Substitutions in a minibinder against a phage ribbon-helix-helix domain

The surface covered by the binder ran along an exposed strand near the target's N-terminus, across the nonpolar faces of two helices and onto a strand near the C-terminus. The target was a ribbon-helix-helix DNA binding domain protein from Caudoviricetes, and the binder had 91 residues. All structures and changes in binding described here were computed, and none was measured.

Target sequence: MSGADDVQDVVRLSVNLTPEIAASLRSTAEEKGLNVTDAVNDAVAVWHHLQAMIAQGHTIAVIKYGKPYELVIR

Starting binder sequence: SNSADSEILEAAIKAYIEIKKAEKDGIVYPDVLREDIEKLGEAYEKGDKSEIEESKKTIREKMKSPIEVKVDVKDNPDGGLNINVEFEVPN

The predicted pose of the binder on its target:
Amino acid sequence: MSGADDVQDVVRLSVNLTPEIAASLRSTAEEKGLNVTDAVNDAVAVWHHLQAMIAQGHTIAVIKYGKPYELVIR
Amino acid sequence: SNSADSEILEAAIKAYIEIKKAEKDGIVYPDVLREDIEKLGEAYEKGDKSEIEESKKTIREKMKSPIEVKVDVKDNPDGGLNINVEFEVPN
């Protein structure tokens, strides 16, 4: 049985959204029945997957009306 | 510091907003592999409802994030938002 400390790295990120982007986020969250915190949580999950996939050389696509359209993300 | 990651976080939030706006016009599946999306597109072209639902399920499961993310959102006086995110990185 180990009594040793397990040390895990914790990533802390901070961003300031401009009033324009913030207003868009608030509106999007409200229309979807989410509070802003839940919308950001959802966006971070998407971001995490996007970065992992882009690092593997994949591209991101959006499907509209049954057809895929590539979304370029840096 | 992770300044580049903060810029990417802002971009991810912007992309999320655009994706959610697009959902008003149809079905949107952001952050998916090209092959999985092509399969879904093919299923739509065939009109195979069973295959469509199977493909959507596959994409949804691949989109699920296993990490727990703590999010703190504060209103700025100018109408902006200060967003703080914290999560653990697997060793």
């Amino acid at each position: 049985m180990s009594g040793a400390d397990d040390v895990q790295d914790v990533v802390r990120l901070s961003v300031n959204l401009t009033p324009e982007i913030a207003a868009s986020l608030r509106s999007t969250a409200e229309e979807k029945g989410l509070n802003v915190t839940d919308a950001v949580n959802d966006a971070v999950a998407v971001w995490h997957h996007l970065q992992a996939m882009i690092a593997q050389g994949h591209t991101i696509a959006v499907i509209k009306y049954g057809k895929p359209y590539e979304l370029v993300i840096r | 510091s992770n300044s580049a990651d903060s810029e990417i976080l802002e971009a991810a939030i912007k992309a999320y907003i655009e994706i959610k706006k697009a959902e008003k016009d149809g079905i949107v599946y952001p952050d998916v592999l090209r092959e999985d999306i092509e399969k879904l597109g093919e299923a739509y072209e065939k009109g195979d409802k069973s295959e469509i639902e199977e493909s959507k399920k596959t994409i949804r499961e691949k989109m699920k994030s296993p990490i727990e993310v703590k999010v703190d959102v504060k209103d700025n006086p100018d109408g902006g938002l200060n967003i703080n995110v914290e999560f653990e990185v697997p060793n």

Initially, the binder's third strand paired with the target's backbone from Asp9 to Leu17, while its first helix lay against target Ile21, Leu25, Ala43 and Trp47. Each variant was made from, and compared with, the best design at that point, termed the parent.

(1) R34S, G79A, L81V and F87M together made the modelled interface deteriorate sharply, leaving no reliable bound structure. In the binder's third strand, Gly79 had hydrogen-bonded to target Arg26, Leu81 had packed against target Leu17, Ala22 and Arg26, and Phe87 against target Val11. Binder Arg34 had lacked a steady contact. Shortening the leucine may have left a cavity, although no substitution was tested alone.

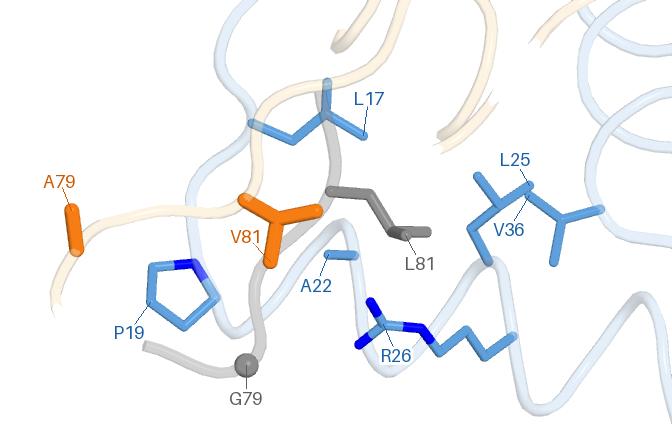
L81V and G79A near target Leu17, Ala22 and Arg26, with old side chains gray, new ones orange and target residues blue. The close-ups each come from a single predicted structure, whose polar contacts are dashed; the text counts only contacts that most of the models share.

(2) The pair A22I and G80K was predicted to be strongly deleterious, and the complex could not be modelled with confidence. Binder Ala22 had only grazed target Lys64, while binder Gly80 had lain close to target Leu17, Thr18 and Pro19. Lysine may have crowded that site or restricted a backbone suited to glycine, but the isoleucine could also have contributed.

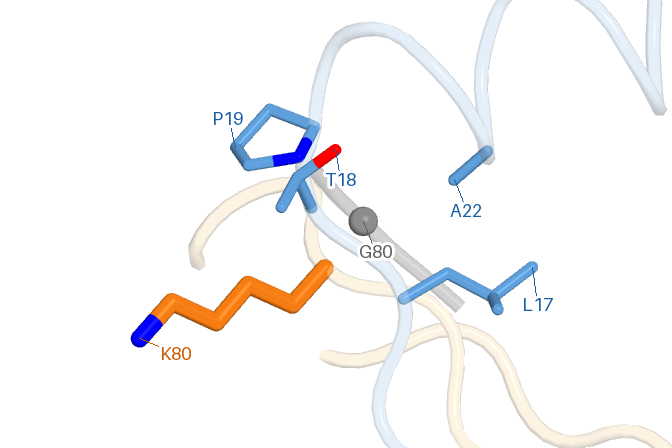
G80K beside target Leu17, Thr18, Pro19 and Ala22.

(3) With L9F, I67L, N82D and N91Y, predicted binding was greatly reduced, and no dependable binding mode emerged. Binder Leu9 had rested on target Leu13 and Val15, and binder Ile67 on target His48. Binder Asn82 and Asn91 had hydrogen-bonded to target Asn16 and the Val7 backbone, respectively. Added bulk or altered hydrogen bonding could each have been responsible.

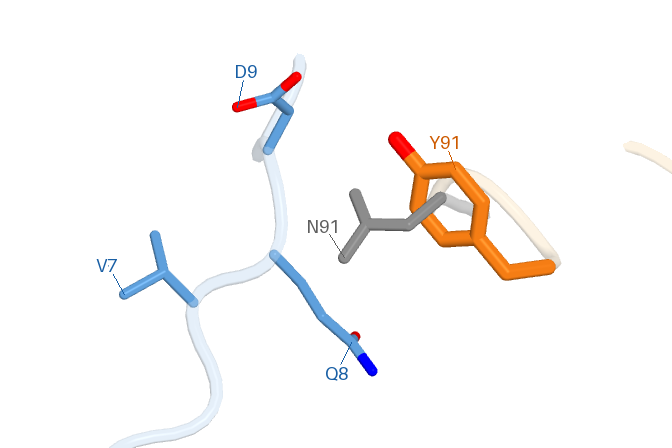
N91Y near target Val7, Gln8 and Asp9, with the variant superimposed on the parent's pose.

(4) The modelled interaction became far weaker on introducing I8L, I27Y, L81V and E86W, with the binder's placement left uncertain. Binder Ile8 had packed against target Trp47, and binder Ile27 had brushed target Ile63. Tryptophan could not reproduce the salt bridge from binder Glu86 to target Arg12. L81V had now appeared in two large losses, which cast suspicion on it without isolating it. The starting design remained the parent.

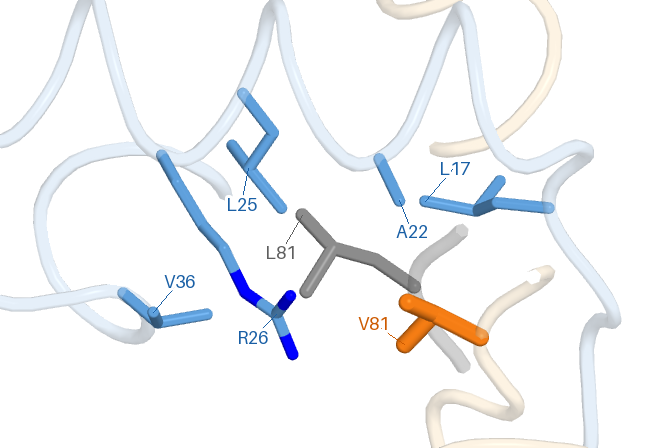
L81V among target Leu17, Ala22, Leu25, Arg26 and Val36.

(5) Y16W, A22H and P30L were jointly predicted to be beneficial. Binder Trp16 kept the tyrosine's packing against target Ala39, Asp42 and Ala43 and a hydrogen bond to Asp42, while also reaching target Leu25, Thr28 and Leu34. The indole suited this site, offering a broader nonpolar face while retaining a hydrogen-bond donor. Binder His22 packed against target Val62, and binder Leu30 met target Leu50, Met53 and Ile60, where proline had made no lasting contact. The added burial plausibly outweighed hydrogen bonds lost from binder Asn84 and Asn91. This variant became the parent.

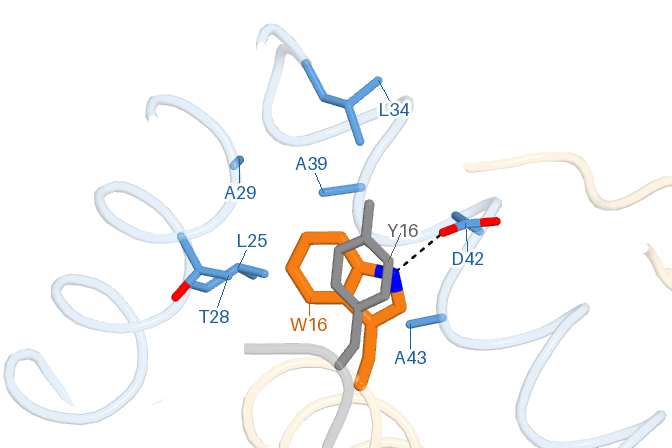
Y16W with target Leu25, Thr28, Leu34, Ala39, Asp42 and Ala43.

(6) After H22A and S65N, the modelled interface deteriorated. Returning binder position 22 to alanine removed the packing on target Val62. Binder Asn65 gained packing on target Ala45 and a hydrogen bond to target His48, both of which serine had only skimmed. These gains apparently did not compensate, suggesting that the histidine was useful, though asparagine may have carried its own cost.

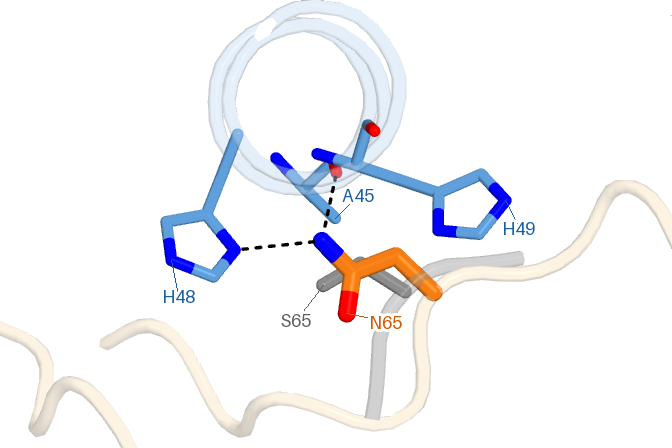
S65N beside target Ala45, His48 and His49.

(7) Predicted binding was reduced by D75A, N76D and E88Q. Binder Ala75 could not maintain the salt bridge to target Arg26, and binder Asp76 lost the hydrogen bond to target Asn16. Binder Gln88 lay more closely on target Gln8 and Val10 than glutamate had, but this packing was probably a poor exchange for the polar interactions.

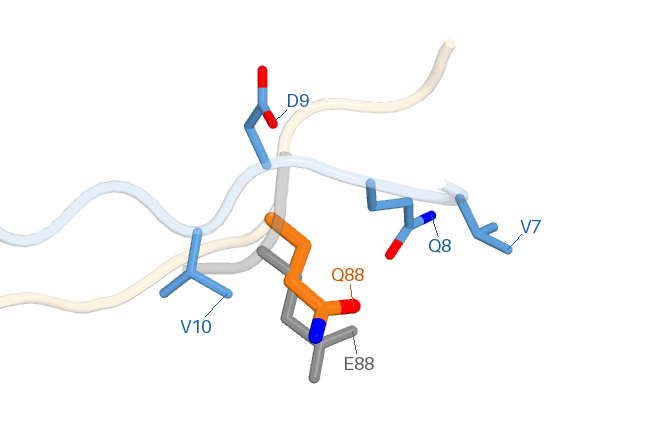
E88Q alongside target Val7, Gln8, Asp9 and Val10.

(8) Combining G26A, V85M and V89H weakened the modelled interaction. Binder Ala26 gained packing and a backbone hydrogen bond with target Ile63. However, binder Met85 lost the valine's contact with target Val44, and binder His89 no longer paired with the backbone of target Asp9. Valine's β-branched side chain favors extended conformations, so replacing both may have loosened the shared sheet. The parent was still variant 5.

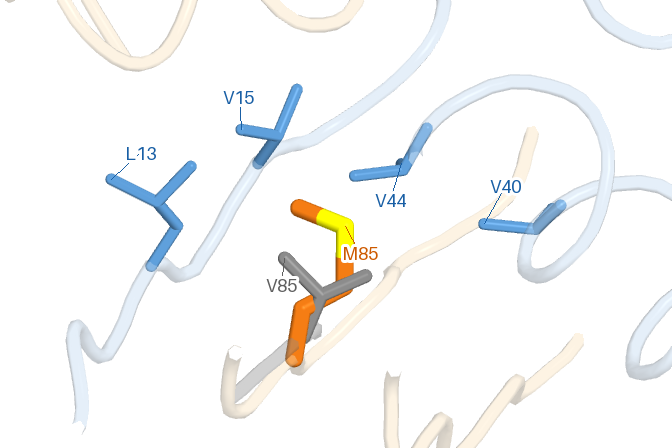
V85M near target Leu13, Val15, Val40 and Val44.

(9) The modelled interface improved with D5N, I27K, V71S and F87Y. Binder Ser71 exchanged the valine's packing on target Thr37, Val40 and Asn41 for hydrogen bonds to Asn41 and the Thr37 backbone, so a small hydroxyl appeared to suit this partly polar patch. Binder Tyr87 preserved the phenylalanine's contacts with target Val11 and Val44 and added target His48. Binder Asn5 stayed on target Leu13, while binder Lys27 lost a backbone bond to target Ile63. Positions 71 and 87 offered the likeliest explanation, and all four substitutions were carried forward.

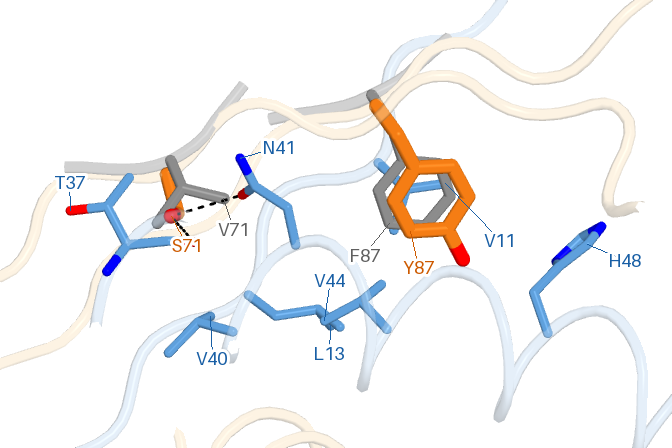
F87Y and V71S with target Val11, Thr37, Asn41, Val44 and His48.

(10) V28L, V32K and N84R left predicted binding essentially unchanged. Binder Leu28 approached more of the target around Val62 without packing firmly, and binder Lys32 came only marginally into contact with target Met53 and His58. Binder Arg84, like the asparagine, merely skirted target Leu13 and Ser14. The longer side chains had found no firm partners, and the parent was retained.

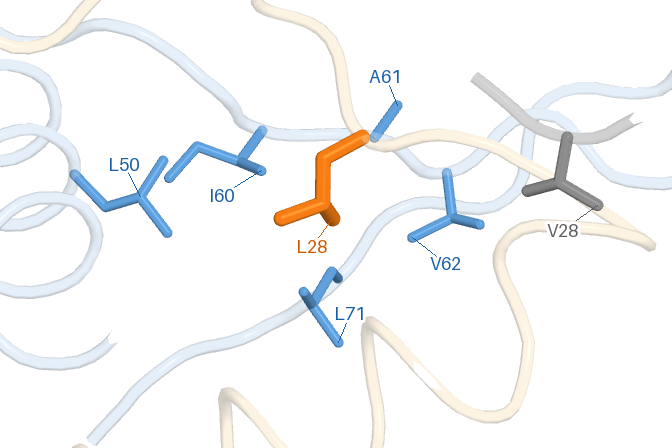
V28L near target Leu50, Ile60, Val62 and Leu71, with the parent superimposed on the new pose.

(11) S6A and L33T strengthened the modelled interaction. Binder Ala6 packed against target Val15 as serine had, and binder Thr33 made only a glancing new contact with target His58, so the local contacts explained little. Alanine may have stabilized the helix and better matched the nonpolar valine. Elsewhere, binder His22 gained a hydrogen bond to target Lys64 and the backbone of binder Leu30 gained one to target His49, while binder Ser65 left target Ala45. Both substitutions entered the parent.

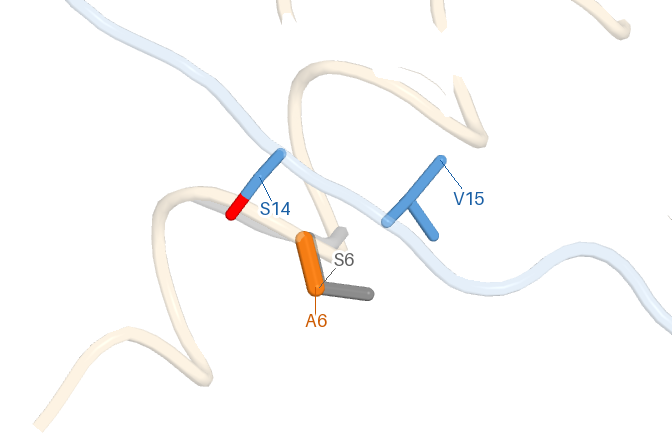
S6A next to target Ser14 and Val15.

(12) The combination of L30P, D31H and N91Q was predicted to be deleterious. Binder Pro30 packed on target Leu50 but lacked the backbone hydrogen bond to target His49, possibly because its ring constrained the loop. Binder His31 remained on target Met53 but lost the aspartate's hydrogen bond to target His58. Binder Gln91 did not maintain the asparagine's bond to target Asp9. Any of these losses could have mattered.

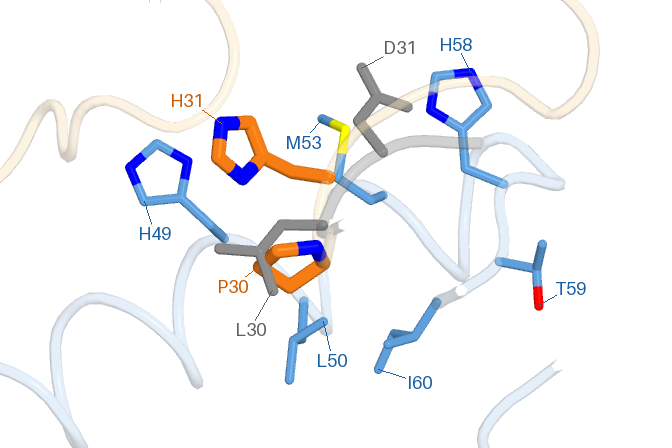
L30P and D31H near target His49, Leu50, Met53 and His58.

(13) With I8L, E23H and E86Q, the modelled interaction grew weaker. Binder His23 gave up the salt bridge to target Lys32, and binder Gln86 kept its packing but held target Arg12 by a hydrogen bond in place of a salt bridge. Binder Leu8 lost the isoleucine's contact with target Leu13. The bridge from binder Lys24 to target Glu31 also disappeared, making diminished charge pairing a reasonable explanation.

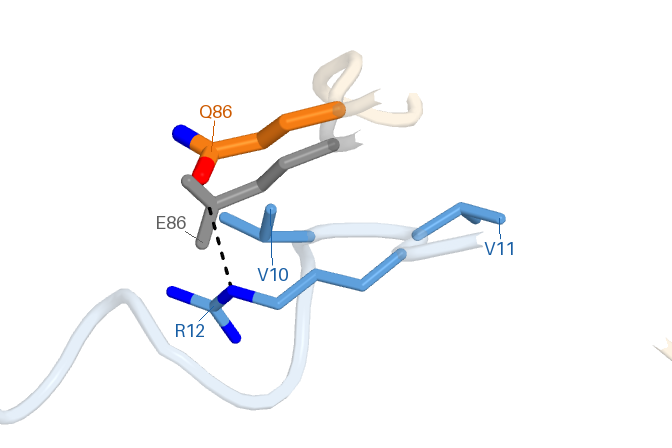
E86Q beside target Val10, Val11 and Arg12.

(14) W16N, V28M, V32Y and M63N caused a large fall in predicted binding, and no credible complex was obtained. Asparagine was too small and polar to be expected to replace binder Trp16 between the target helices, or binder Met63 against target Ala45, Val46 and His49. Binder Val28 had packed on target Val62, and binder Val32 on target Thr59 and Ile60. Loss of the indole was a likely, though unproven, contributor. Variant 11 remained the parent.

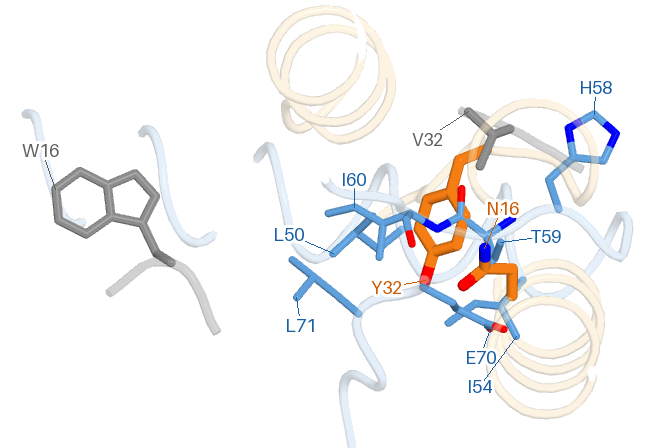
W16N and V32Y, with the variant superimposed on the parent's pose and target Leu50, His58, Thr59 and Ile60 drawn.

(15) Predicted binding was improved by I59F, K64F and N84D. Binder Phe59 packed against target Ala61 and Ile63, where isoleucine had only brushed the latter, probably because the ring reached further over this nonpolar strand. Binder Asp84 accepted a hydrogen bond from target Ser14, which the parent's asparagine had scarcely contacted. Binder Phe64 came only lightly into contact with target His49. Although binder Asn76 lost its bond to target Asn16, this variant became the parent.

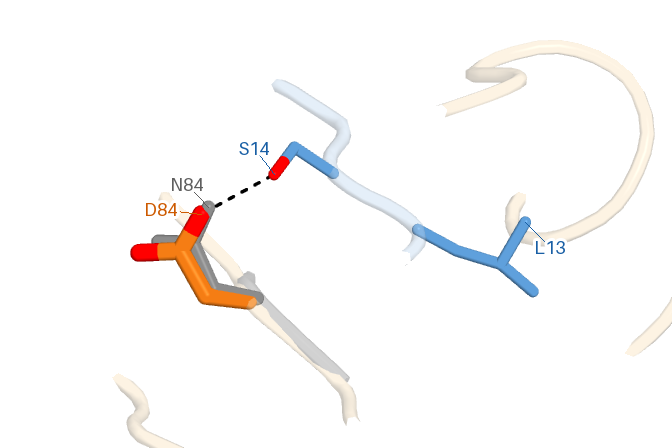
N84D alongside target Leu13 and Ser14.

(16) On introducing E10R, I37M and S65P, the modelled interface deteriorated. Binder Arg10 kept its contact with target Ile21, added Val15 and hydrogen-bonded to the Asn16 backbone, while binder Met37 added target Tyr69 to the isoleucine's contacts. Neither serine nor proline at binder position 65 engaged the target steadily. These contacts did not explain the decline. Proline may have distorted the loop, since nearby binder Val69 lost target Ala45 and binder Ser71 lost its backbone bond to target Asn41.

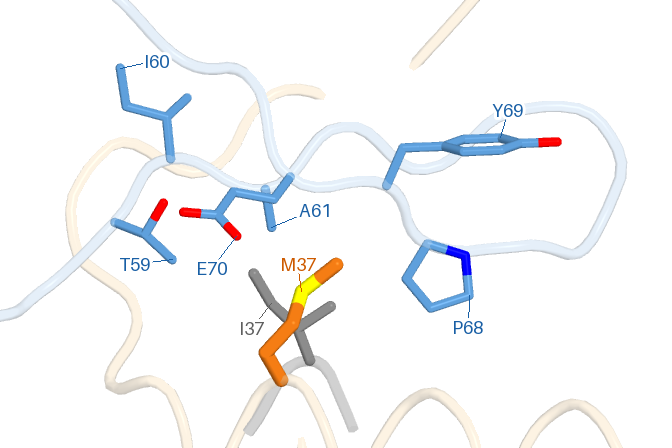
I37M near target Ala61, Pro68, Tyr69 and Glu70.

The best design overall was variant 15, whose confidently modelled interface was predicted to be far better than the starting one. It carried D5N, S6A, Y16W, A22H, I27K, P30L, L33T, I59F, K64F, V71S, N84D and F87Y.

Final binder sequence: SNSANAEILEAAIKAWIEIKKHEKDGKVYLDVTREDIEKLGEAYEKGDKSEIEESKKTFREKMFSPIEVKSDVKDNPDGGLNIDVEYEVPN

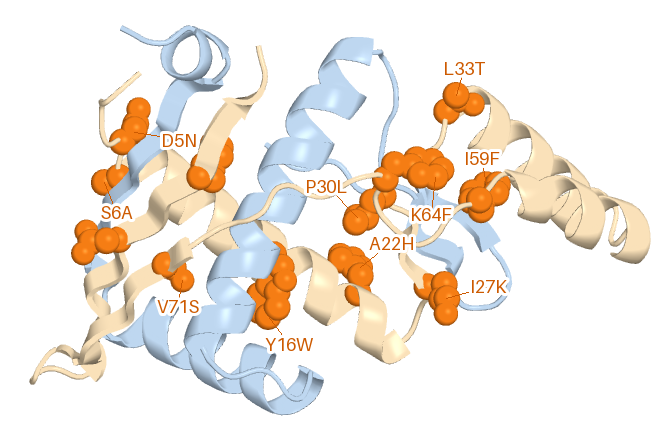
The final complex, with the target pale blue, the binder pale orange and side chains differing from the start as orange spheres.

Taken together, the predictions favored a binder that paired with the target strand from Asp9 to Leu17, using leucine at binder position 81, β-branched residues at 83 and 85, valine at 89 and an aromatic ring at 87. Between the target helices, they favored tryptophan at binder position 16, combining nonpolar burial with a hydrogen bond to target Asp42. Toward the target's C-terminus, the preferred designs placed binder His22 on target Val62 and Lys64, binder Leu30 on target Leu50, and binder Phe59 on target Ala61 and Ile63.

The favored polar groups had specific partners: acidic residues at binder positions 23, 75 and 86 faced target Lys32, Arg26 and Arg12, while binder Ser71 and Asp84 met target Asn41 and Ser14. Because substitutions were always tested in groups, these individual preferences remained inferences. The predictions argued against neutralizing those salt bridges, shrinking binder Trp16 or Leu81, enlarging binder Gly79 or Gly80, and placing proline at binder position 30 or 65.